# Reshaping a nanobody against a bacterial thioredoxin

A tyrosine on a β-strand marks this site on a bacterial thioredoxin, with a largely nonpolar helical surface beside it. The binder is a nanobody (VHH) of 124 residues. All structures and outcomes here are computed, and none is confirmed by experiment.

Target sequence: MSKVQHLDEAGLTQALAAHELILLAFWAPWCGPCQAFAPVFAEIADDYDEVLFGKVNVDAEPGLAAQFAVRSIPLVMAIREGVVLYAQPGGVSASALRELLAHVQAVDMQEVRAALAAEKDEPDV

Starting nanobody: QVQLVESGGGSVQAGGSLRLSCAASGSLSSFEGVAWFRQAPGKGREGVAVIADRTYYGDAVKGRFTISQDNAKNTLYLQMNSLKPEDTAMYYCAATEPWLPAPLYLDYRFYDYWGQGTQVTVSS

Folding the sequences together gives this model.
């Protein structure tokens, strides 16, 4: 069975609480490129036991699609410690996905959170 | 398949100016971030300037360098003023497709499209 989980809003909330790193693919049944990407996503998921690979059907979950500002599909998104670190429209190759995972795992999350907090407090110039 | 080609490098005395250009074979507007990086010998690749949702500059170049983009010519520019010997490096044009949070736009590991670089040498 594929390790890829189909997520609704409750499922994503649980995944964020349970996993440091989540990789999401936003898709829909009518999306041909999504069908081409699905086997790549599933293949890579088998190699990363500590990363949650989730799929969000944007037709079934319009609230999640709106929350994450999904404008086109497929969309690949990496969330680490509750922070979106990466969002790219279009499918990616298996090698690109492995590189993405390596790079997001190497990010200094303290630096990211500090920078985002300073950005929120910055007055409009 | 996008190719990036830098030009405009050279030798200049401290206090001088240079303008770098980066010609792209594909539309630069299709990327979420387009950037200049630099690398001095024996050092890591350092983010210099980025155009993404807004413009970002590395701390060492703020106020002296200006990044700009001409979408009609599909060209990225770096105007470098008040040059210092510390600015001596190979300068690279780069582009990235994904959206990234602000601090990651200066992180070379998130860029997949690179030029071959142009040398800038600043003498005392």
């Amino acid at each position: 069975m594929s390790k890829v989980q189909h997520l609704d809003e409750a499922g994503l909330t649980q995944a964020l609480a349970a996993h440091e790193l989540i990789l999401l693919a936003f898709w829909a049944p009518w999306c041909g490129p999504c069908q081409a990407f699905a086997p790549v996503f599933a293949e890579i998921a088998d190699d990363y036991d500590e990363v949650l690979f989730g799929k969000v059907n944007v037709d079934a979950e319009p609230g999640l699609a709106a929350q994450f500002a999904v404008r086109s599909i497929p969309l690949v998104m990496a969330i680490r410690e509750g922070v979106v670190l990466y969002a790219q429209p279009g499918g990616v190759s298996a090698s690109a996905l492995r590189e993405l995972l390596a790079h997001v795992q190497a990010v200094d999350m303290q630096e990211v959170r500090a920078a985002l907090a300073a950005e929120k407090d910055e007055p409009d110039v | 398949q996008v190719q990036l080609v830098e030009s405009g490098g050279g030798s200049v005395q401290a206090g001088g100016s240079l303008r770098l250009s980066c010609a792209a074979s594909g539309s630069l507007s299709s990327f979420e971030g387009v950037a200049w990086f630099r690398q001095a010998p024996g050092k890591g690749r350092e983010g210099v300037a980025v155009i993404a949702d807004r413009t970002y500059y590395g701390d060492a170049v703020k106020g002296r360098f200006t990044i700009s983009q001409d979408n009609a010519k599909n060209t990225l520019y770096l105007q470098m003023n008040s040059l210092k010997p510390e600015d001596t490096a190979m300068y690279y044009c780069a582009a990235t497709e994904p959206w990234l949070p602000a601090p990651l736009y200066l992180d070379y590991r998130f860029y997949d499209y690179w030029g071959q670089g142009t040398q800038v040498t600043v003498s005392s």

Residues are numbered sequentially along each chain, not by an antibody scheme. At the start, the nanobody's CDR3 loop lies along target Val84 to Gln88 and reaches target His103, Val104, Val107, Val112 and Ala115. Every substitution is in the binder. Each mutant is built from and compared with the reference, the best design so far, which stays in place unless a replacement is stated.

## 1. P98I, L100I and F110Y

In CDR3, Pro98 rests on target Tyr86 and Gln88, binder Leu100 on target Tyr86, and Phe110 on target His103, Val104 and Val107. What follows from two isoleucines and an added hydroxyl?

Prediction: Predicted binding is greatly reduced. The mutant has no reliable placement on the target, and the loss cannot be assigned to any one substitution.

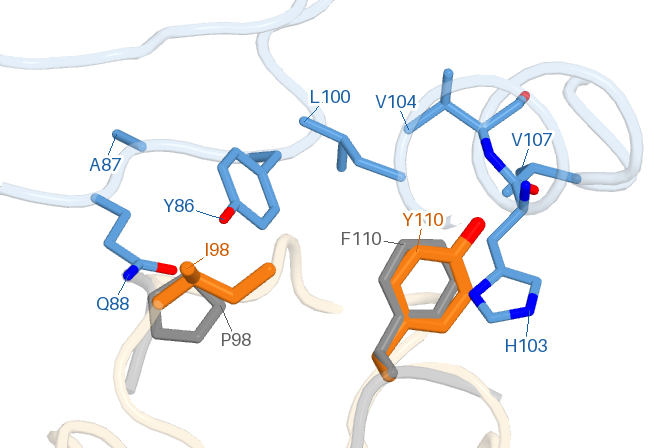
F110Y and P98I overlaid on the reference pose near target Tyr86, Gln88, His103 and Val107, with old side chains gray, new ones orange and target residues blue. Here and below, any dashes link polar atoms that lie close in one sampled model; the discussion ignores those that don't recur across predictions.

## 2. Y56S

Tyr56, in CDR2, makes no lasting contact with the target. What does replacing its ring with serine's small polar side chain do?

Prediction: The mutant outperforms the reference in silico and takes its place. Ser56 makes no lasting contact either, so the interface does not explain the gain.

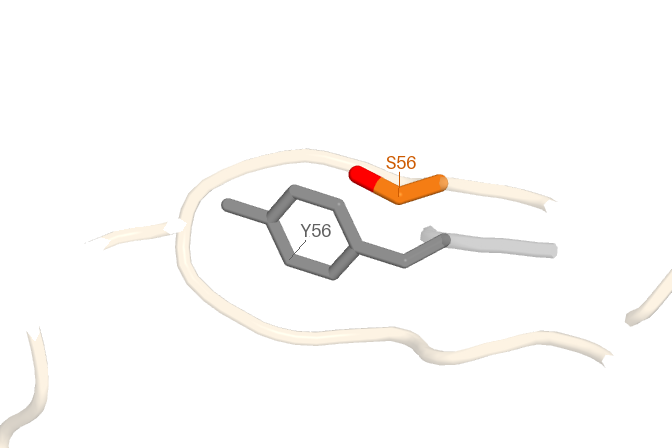
Y56S, with no target residue close enough to be drawn.

## 3. P98D, L104I and F110D

Pro98 lies against target Tyr86 and Gln88, binder Leu104 against target Leu85 and Val107, and Phe110 against target His103, Val104 and Val107. How do two acids and a leucine isomer fare here?

Prediction: The predicted loss is large, and no dependable pose emerges. Carboxylates may be costly to bury against these largely nonpolar partners, though the substitutions are not separated.

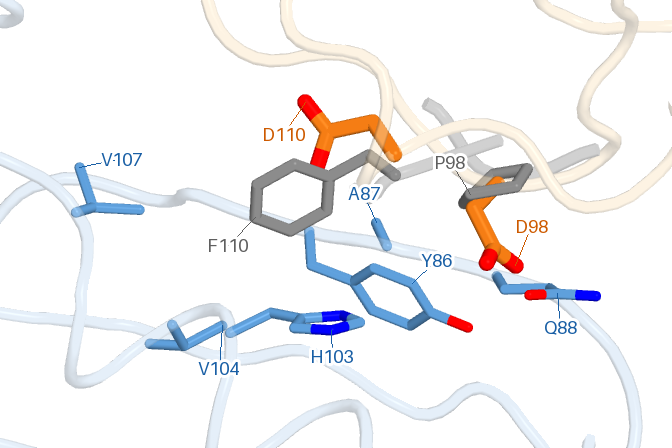
P98D and F110D overlaid on the reference pose, with target Tyr86, Gln88, His103, Val104 and Val107.

## 4. P101V

Pro101 of CDR3 touches target Leu85. Valine is similar in size, but frees the backbone and supplies an amide hydrogen. How does the loop respond?

Prediction: Predicted affinity is much lower, and the binding geometry is uncertain. Perhaps this version of the loop depends on proline's rigidity, but there are no trustworthy contacts to check.

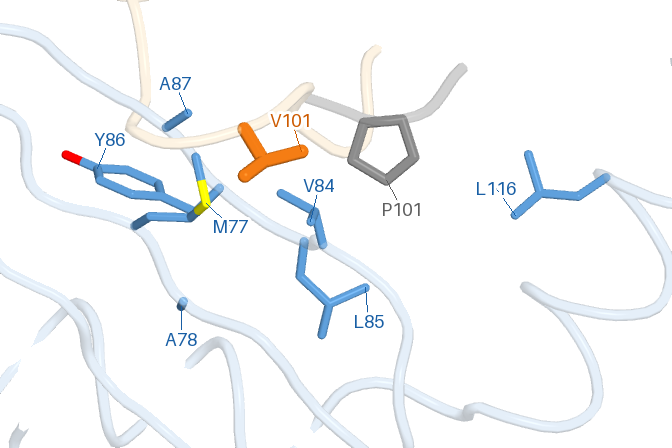
P101V overlaid on the reference pose, with target Val84, Leu85, Tyr86 and Leu116.

## 5. R54I, T55V and P98A

In CDR2, Arg54 grazes target Glu119 and Thr55 has no stable contact. In CDR3, Pro98 meets target Tyr86 and Gln88. What happens with a more hydrophobic CDR2 and a smaller residue at 98?

Prediction: Predicted binding is improved, and all three substitutions enter the reference. Ile54 and Val55 make no persistent contact, while Ala98 keeps target Tyr86. Binder Glu97 trades its hydrogen bond to target Gln88 for packing, and binder Trp99 stops packing against target Ala87. The loop seems to resettle, but this mutant alone cannot apportion the credit.

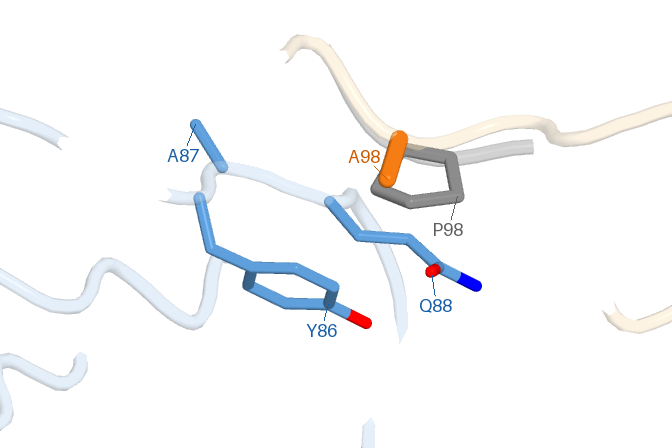
P98A beside target Tyr86, Ala87 and Gln88.

## 6. A98P

Ala98 sits against target Tyr86. What does restoring proline do while Ile54 and Val55 remain?

Prediction: The mutant underperforms badly in silico and finds no convincing pose. This isolates position 98: alanine matters in this background, and the CDR2 pair does not suffice. Proline's ring may constrain or crowd the loop beside the strand.

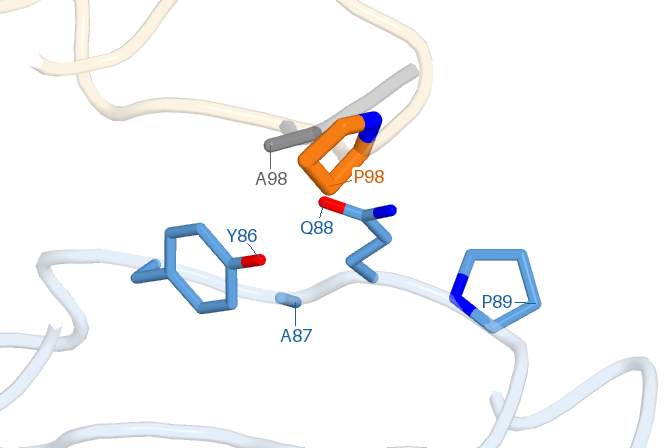
A98P overlaid on the reference pose, with target Tyr86, Ala87, Gln88 and Pro89.

## 7. A98T

Threonine adds a hydroxyl and a methyl branch to the alanine that touches target Tyr86. What is their effect?

Prediction: There is a large predicted loss, with no reliable complex. Taken with proline, this suggests little room for anything bigger than alanine.

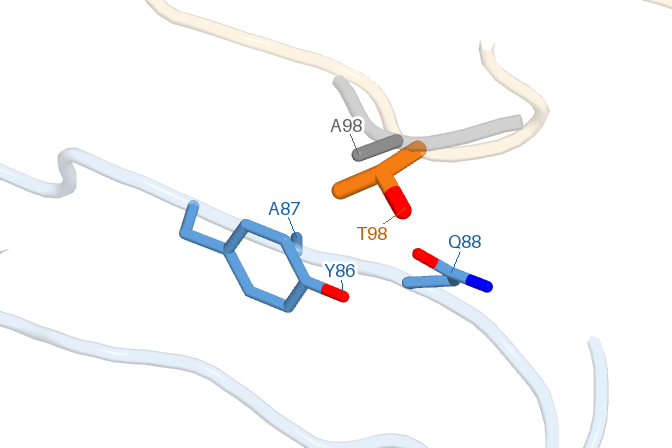
A98T overlaid on the reference pose, with target Tyr86, Ala87 and Gln88.

## 8. P101V

Pro101 contacts target Leu85, and the reference now carries Ile54, Val55 and Ala98. How does valine fare in this setting?

Prediction: The predicted gain is large, and this mutant becomes the reference. Val101 forms a backbone-to-backbone hydrogen bond with target Leu85 and packs against target Leu85 and Leu116. Binder Trp99 regains its packing with target Ala87, while binder Glu97 loosens from target Gln88.

Valine favors extended backbones and has the amide hydrogen that proline lacks, which probably helps CDR3 pair with the target strand. The same substitution lost in mutant 4, so its benefit depends on the changes from mutant 5, most plausibly nearby Ala98.

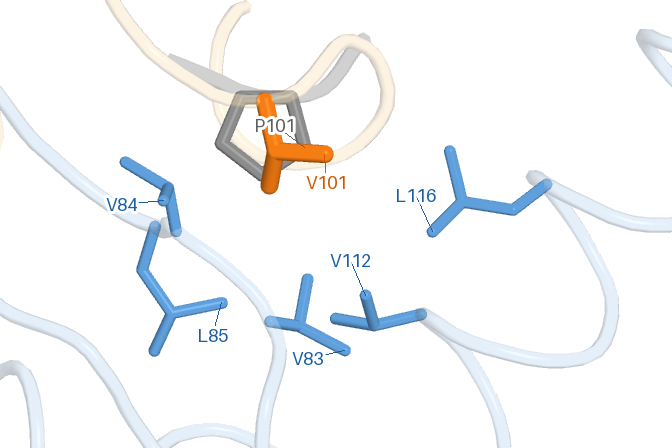
P101V among target Val84, Leu85, Val112 and Leu116.

## 9. A98G, R109Q and D112E

In CDR3, Ala98 now contacts target Tyr86 and Gln88. Arg109 lies against target His103 and hydrogen-bonds to it through the binder backbone, while Asp112 skims target Gln88. What comes of removing a methyl, neutralizing a charge and lengthening an acid?

Prediction: Predicted affinity is far lower. Gln109 and Glu112 keep their predecessors' contacts, but Gly98 only brushes target Tyr86, Ala87 and Gln88. Lost packing and a looser backbone at 98 are plausible causes, though glycine is not tested alone.

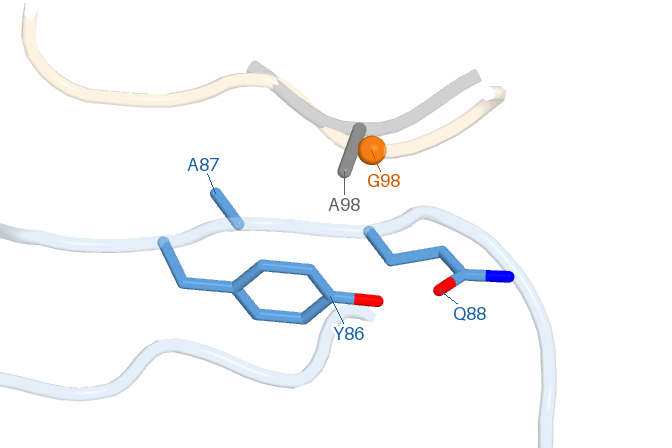
A98G beside target Tyr86, Ala87 and Gln88.

## 10. V101M

Val101 bonds to the backbone of target Leu85 and nestles against target Leu85 and Leu116. How does the longer, unbranched methionine compare?

Prediction: Predicted binding is reduced. Met101 keeps the same contacts, and binder Pro103 even adds one with target Glu111, so lost contacts are not the explanation. Methionine may be less able than compact, branched valine to hold the loop extended.

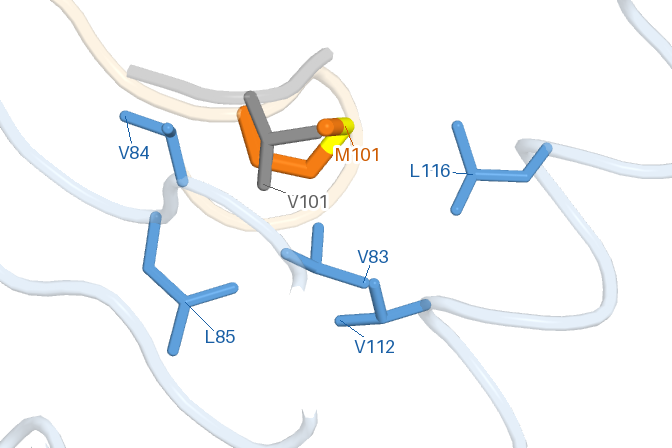
V101M among target Val84, Leu85, Val112 and Leu116.

## 11. E97P, V101Y and R109G

Glu97 of CDR3 lightly touches target Gln88 and Pro89. Val101 engages target Leu85 and Leu116, and Arg109 engages target His103. What do proline, tyrosine and glycine do in their places?

Prediction: A large predicted loss results. Tyr101 keeps valine's contacts, reaches target Val112 and Ala115, and hydrogen-bonds to target Glu119 and the backbone of target Leu116. However, binder Pro103 loses target Val112, Gly109 retains only its backbone bond to target His103, and Pro97 just grazes target Gln88. The tyrosine may displace its neighbor, but any of the substitutions could contribute.

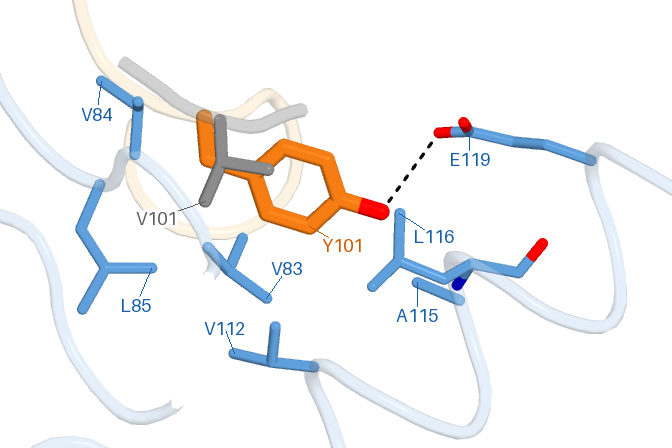
V101Y with target Leu85, Val112, Ala115, Leu116 and Glu119.

## 12. A98G, W99F and R109V

Ala98 meets target Tyr86 and Gln88, and Arg109 meets target His103. Trp99, also in CDR3, covers target Val84, Tyr86 and Ala87 and pairs with that alanine's backbone. What if all three shrink?

Prediction: The mutant falls far short of the reference in silico. Gly98 makes only glancing contacts, and Phe99 keeps the backbone bond but packs against target Val84 alone. Val109 touches target Glu99 and His103 without arginine's backbone bond.

Elsewhere, binder Phe110 loses target Val107. Binder Val101 and Pro103 gain target Val112 and Glu111, respectively, and binder Asp107 hydrogen-bonds to target His103. These additions apparently do not offset thinner packing along the strand.

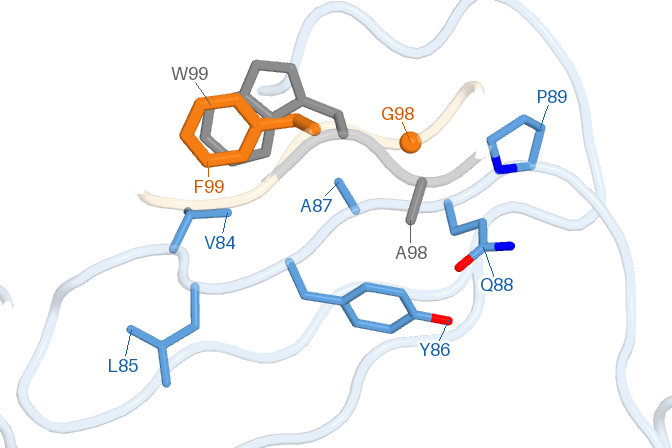
W99F and A98G along target Val84, Tyr86, Ala87 and Gln88.

## 13. F110R

Phe110 now sits among target Tyr86, His103, Val104 and Val107, where strand meets helix. How does a long, positively charged side chain do there?

Prediction: Predicted binding is sharply reduced, and the nanobody cannot be placed with confidence. This mostly nonpolar patch probably offers little to compensate for burying a charge.

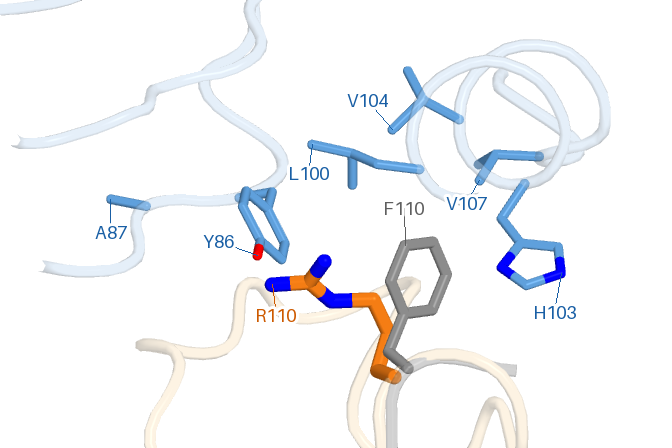
F110R overlaid on the reference pose, with target Tyr86, His103, Val104 and Val107.

## 14. F110S

Serine is small and uncharged. What happens when it replaces the ring that contacts target Tyr86, His103, Val104 and Val107?

Prediction: Predicted affinity drops steeply. Ser110 scarcely reaches target Tyr86 and His103 and misses both valines. Binder Asp107 gains a hydrogen bond to target His103, which seems a poor exchange for leaving the patch unfilled.

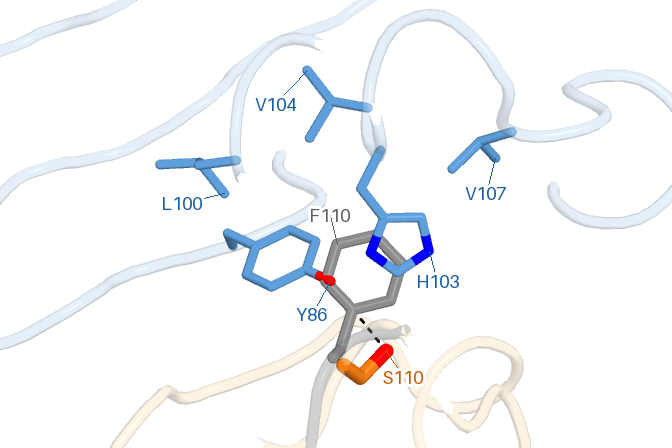
F110S with target Tyr86, His103, Val104 and Val107.

## 15. F110Y

Tyrosine keeps the ring that meets target Tyr86, His103, Val104 and Val107, adding only a hydroxyl. What difference does that make?

Prediction: The predicted loss is large. Tyr110 keeps target Tyr86 and His103 but loses both valines. Binder Arg109 loses its backbone bond to target His103 and binder Trp99 its packing with target Ala87, although binder Val101 gains target Val112.

The hydroxyl probably fits poorly against the valines and shifts the loop. With arginine and serine, this points to a need for a bulky, fully nonpolar side chain.

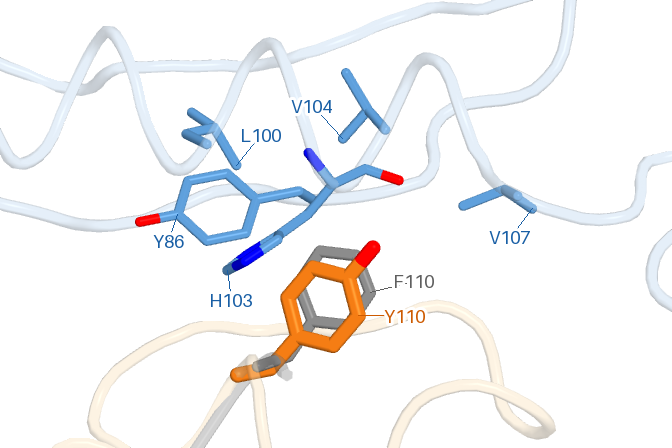
F110Y with target Tyr86, His103, Val104 and Val107.

## 16. V101P, P103N and D112E

Val101 pairs with target Leu85 and touches target Leu116. Pro103 of CDR3 leans on target Val112 and Ala115, and binder Asp112 brushes target Gln88. What follows from proline at 101, a polar amide at 103 and a longer acid at 112?

Prediction: This mutant underperforms heavily in silico, with no credible pose. Proline cannot donate a backbone hydrogen bond, and asparagine may suit the nonpolar helix face poorly. Their separate effects are unresolved.

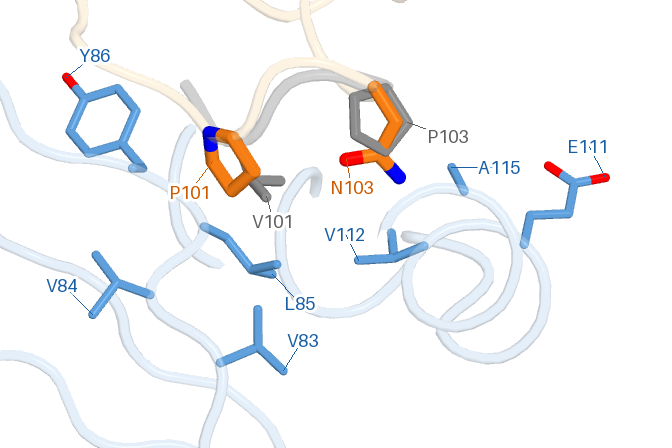
V101P and P103N overlaid on the reference pose, with target Leu85, Val112 and Ala115.

## 17. E97D, V101Y and L104V

Glu97 skims target Gln88 and Pro89, Val101 contacts target Leu85 and Leu116, and binder Leu104 bridges target Leu85 and Val107. How does enlarging 101 while shortening the other two fare?

Prediction: Predicted binding is much reduced, and the pose is uncertain. Tyrosine could crowd the loop while the shorter Val104 falls short of its partners, but no reliable contacts support either idea.

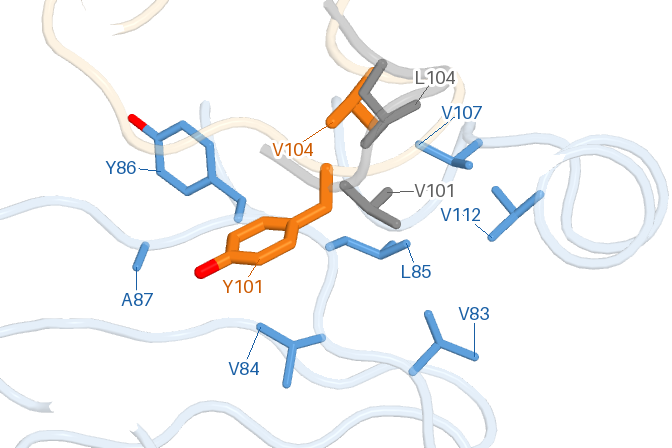
V101Y and L104V with target Leu85, Val107 and Val112.

## 18. V101W

Here tryptophan alone replaces the valine that lies against target Leu85 and Leu116. What does the largest aromatic side chain bring?

Prediction: Predicted affinity is far lower. Trp101 keeps the backbone bond and valine's packing, and adds target Val112 and Ala115. Binder Pro103 loses exactly those residues, so the ring appears to take over its neighbor's surface. This fits the pattern with methionine and tyrosine: greater reach at 101 brings no predicted benefit.

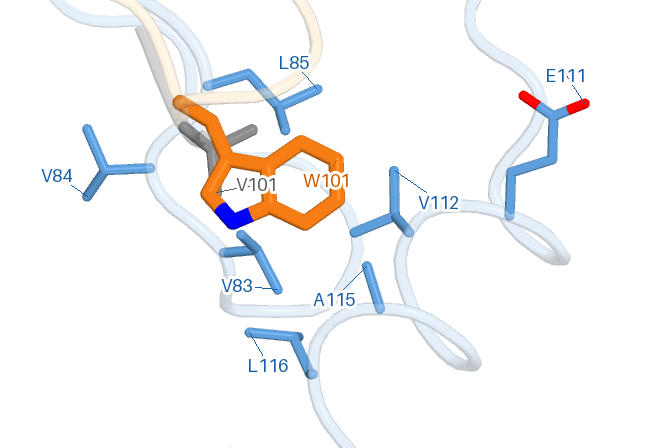
V101W with target Leu85, Val112, Ala115 and Leu116.

## What this target wants from a binder

The best design overall is mutant 8, which carries R54I, T55V, Y56S, P98A and P101V. It far outperforms the starting nanobody in silico, and its interface is modelled with confidence.

Final nanobody: QVQLVESGGGSVQAGGSLRLSCAASGSLSSFEGVAWFRQAPGKGREGVAVIADIVSYGDAVKGRFTISQDNAKNTLYLQMNSLKPEDTAMYYCAATEAWLVAPLYLDYRFYDYWGQGTQVTVSS

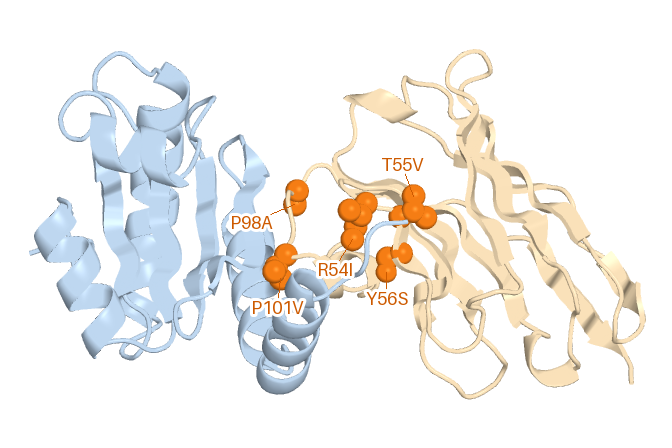
The whole final complex, with the target pale blue, the binder pale orange and the side chains that differ from the start as orange spheres.

The predictions favor a CDR3 that pairs with the target strand, through backbone hydrogen bonds from binder Trp99 to target Ala87 and from binder Val101 to target Leu85. Position 98 does best with a small side chain, alanine, against target Tyr86 and Gln88. With that in place, 101 does best with compact, branched valine against target Leu85 and Leu116. Position 110 favors phenylalanine's nonpolar ring among target Tyr86, His103, Val104 and Val107.

Binder Trp99, Leu100, Pro103 and Leu104 supply further hydrophobic packing, and binder Arg109 holds target His103. These are changed only in combinations, so their individual requirements are less certain. The CDR2 substitutions have no contacts to explain their role.

The predictions disfavor proline or threonine at 98, and probably glycine too. They also disfavor long or bulky side chains at 101, a return to proline there, and small, charged or hydroxyl-bearing ones at 110. Above all, they favor a close nonpolar fit over extra contacts that displace a neighbor.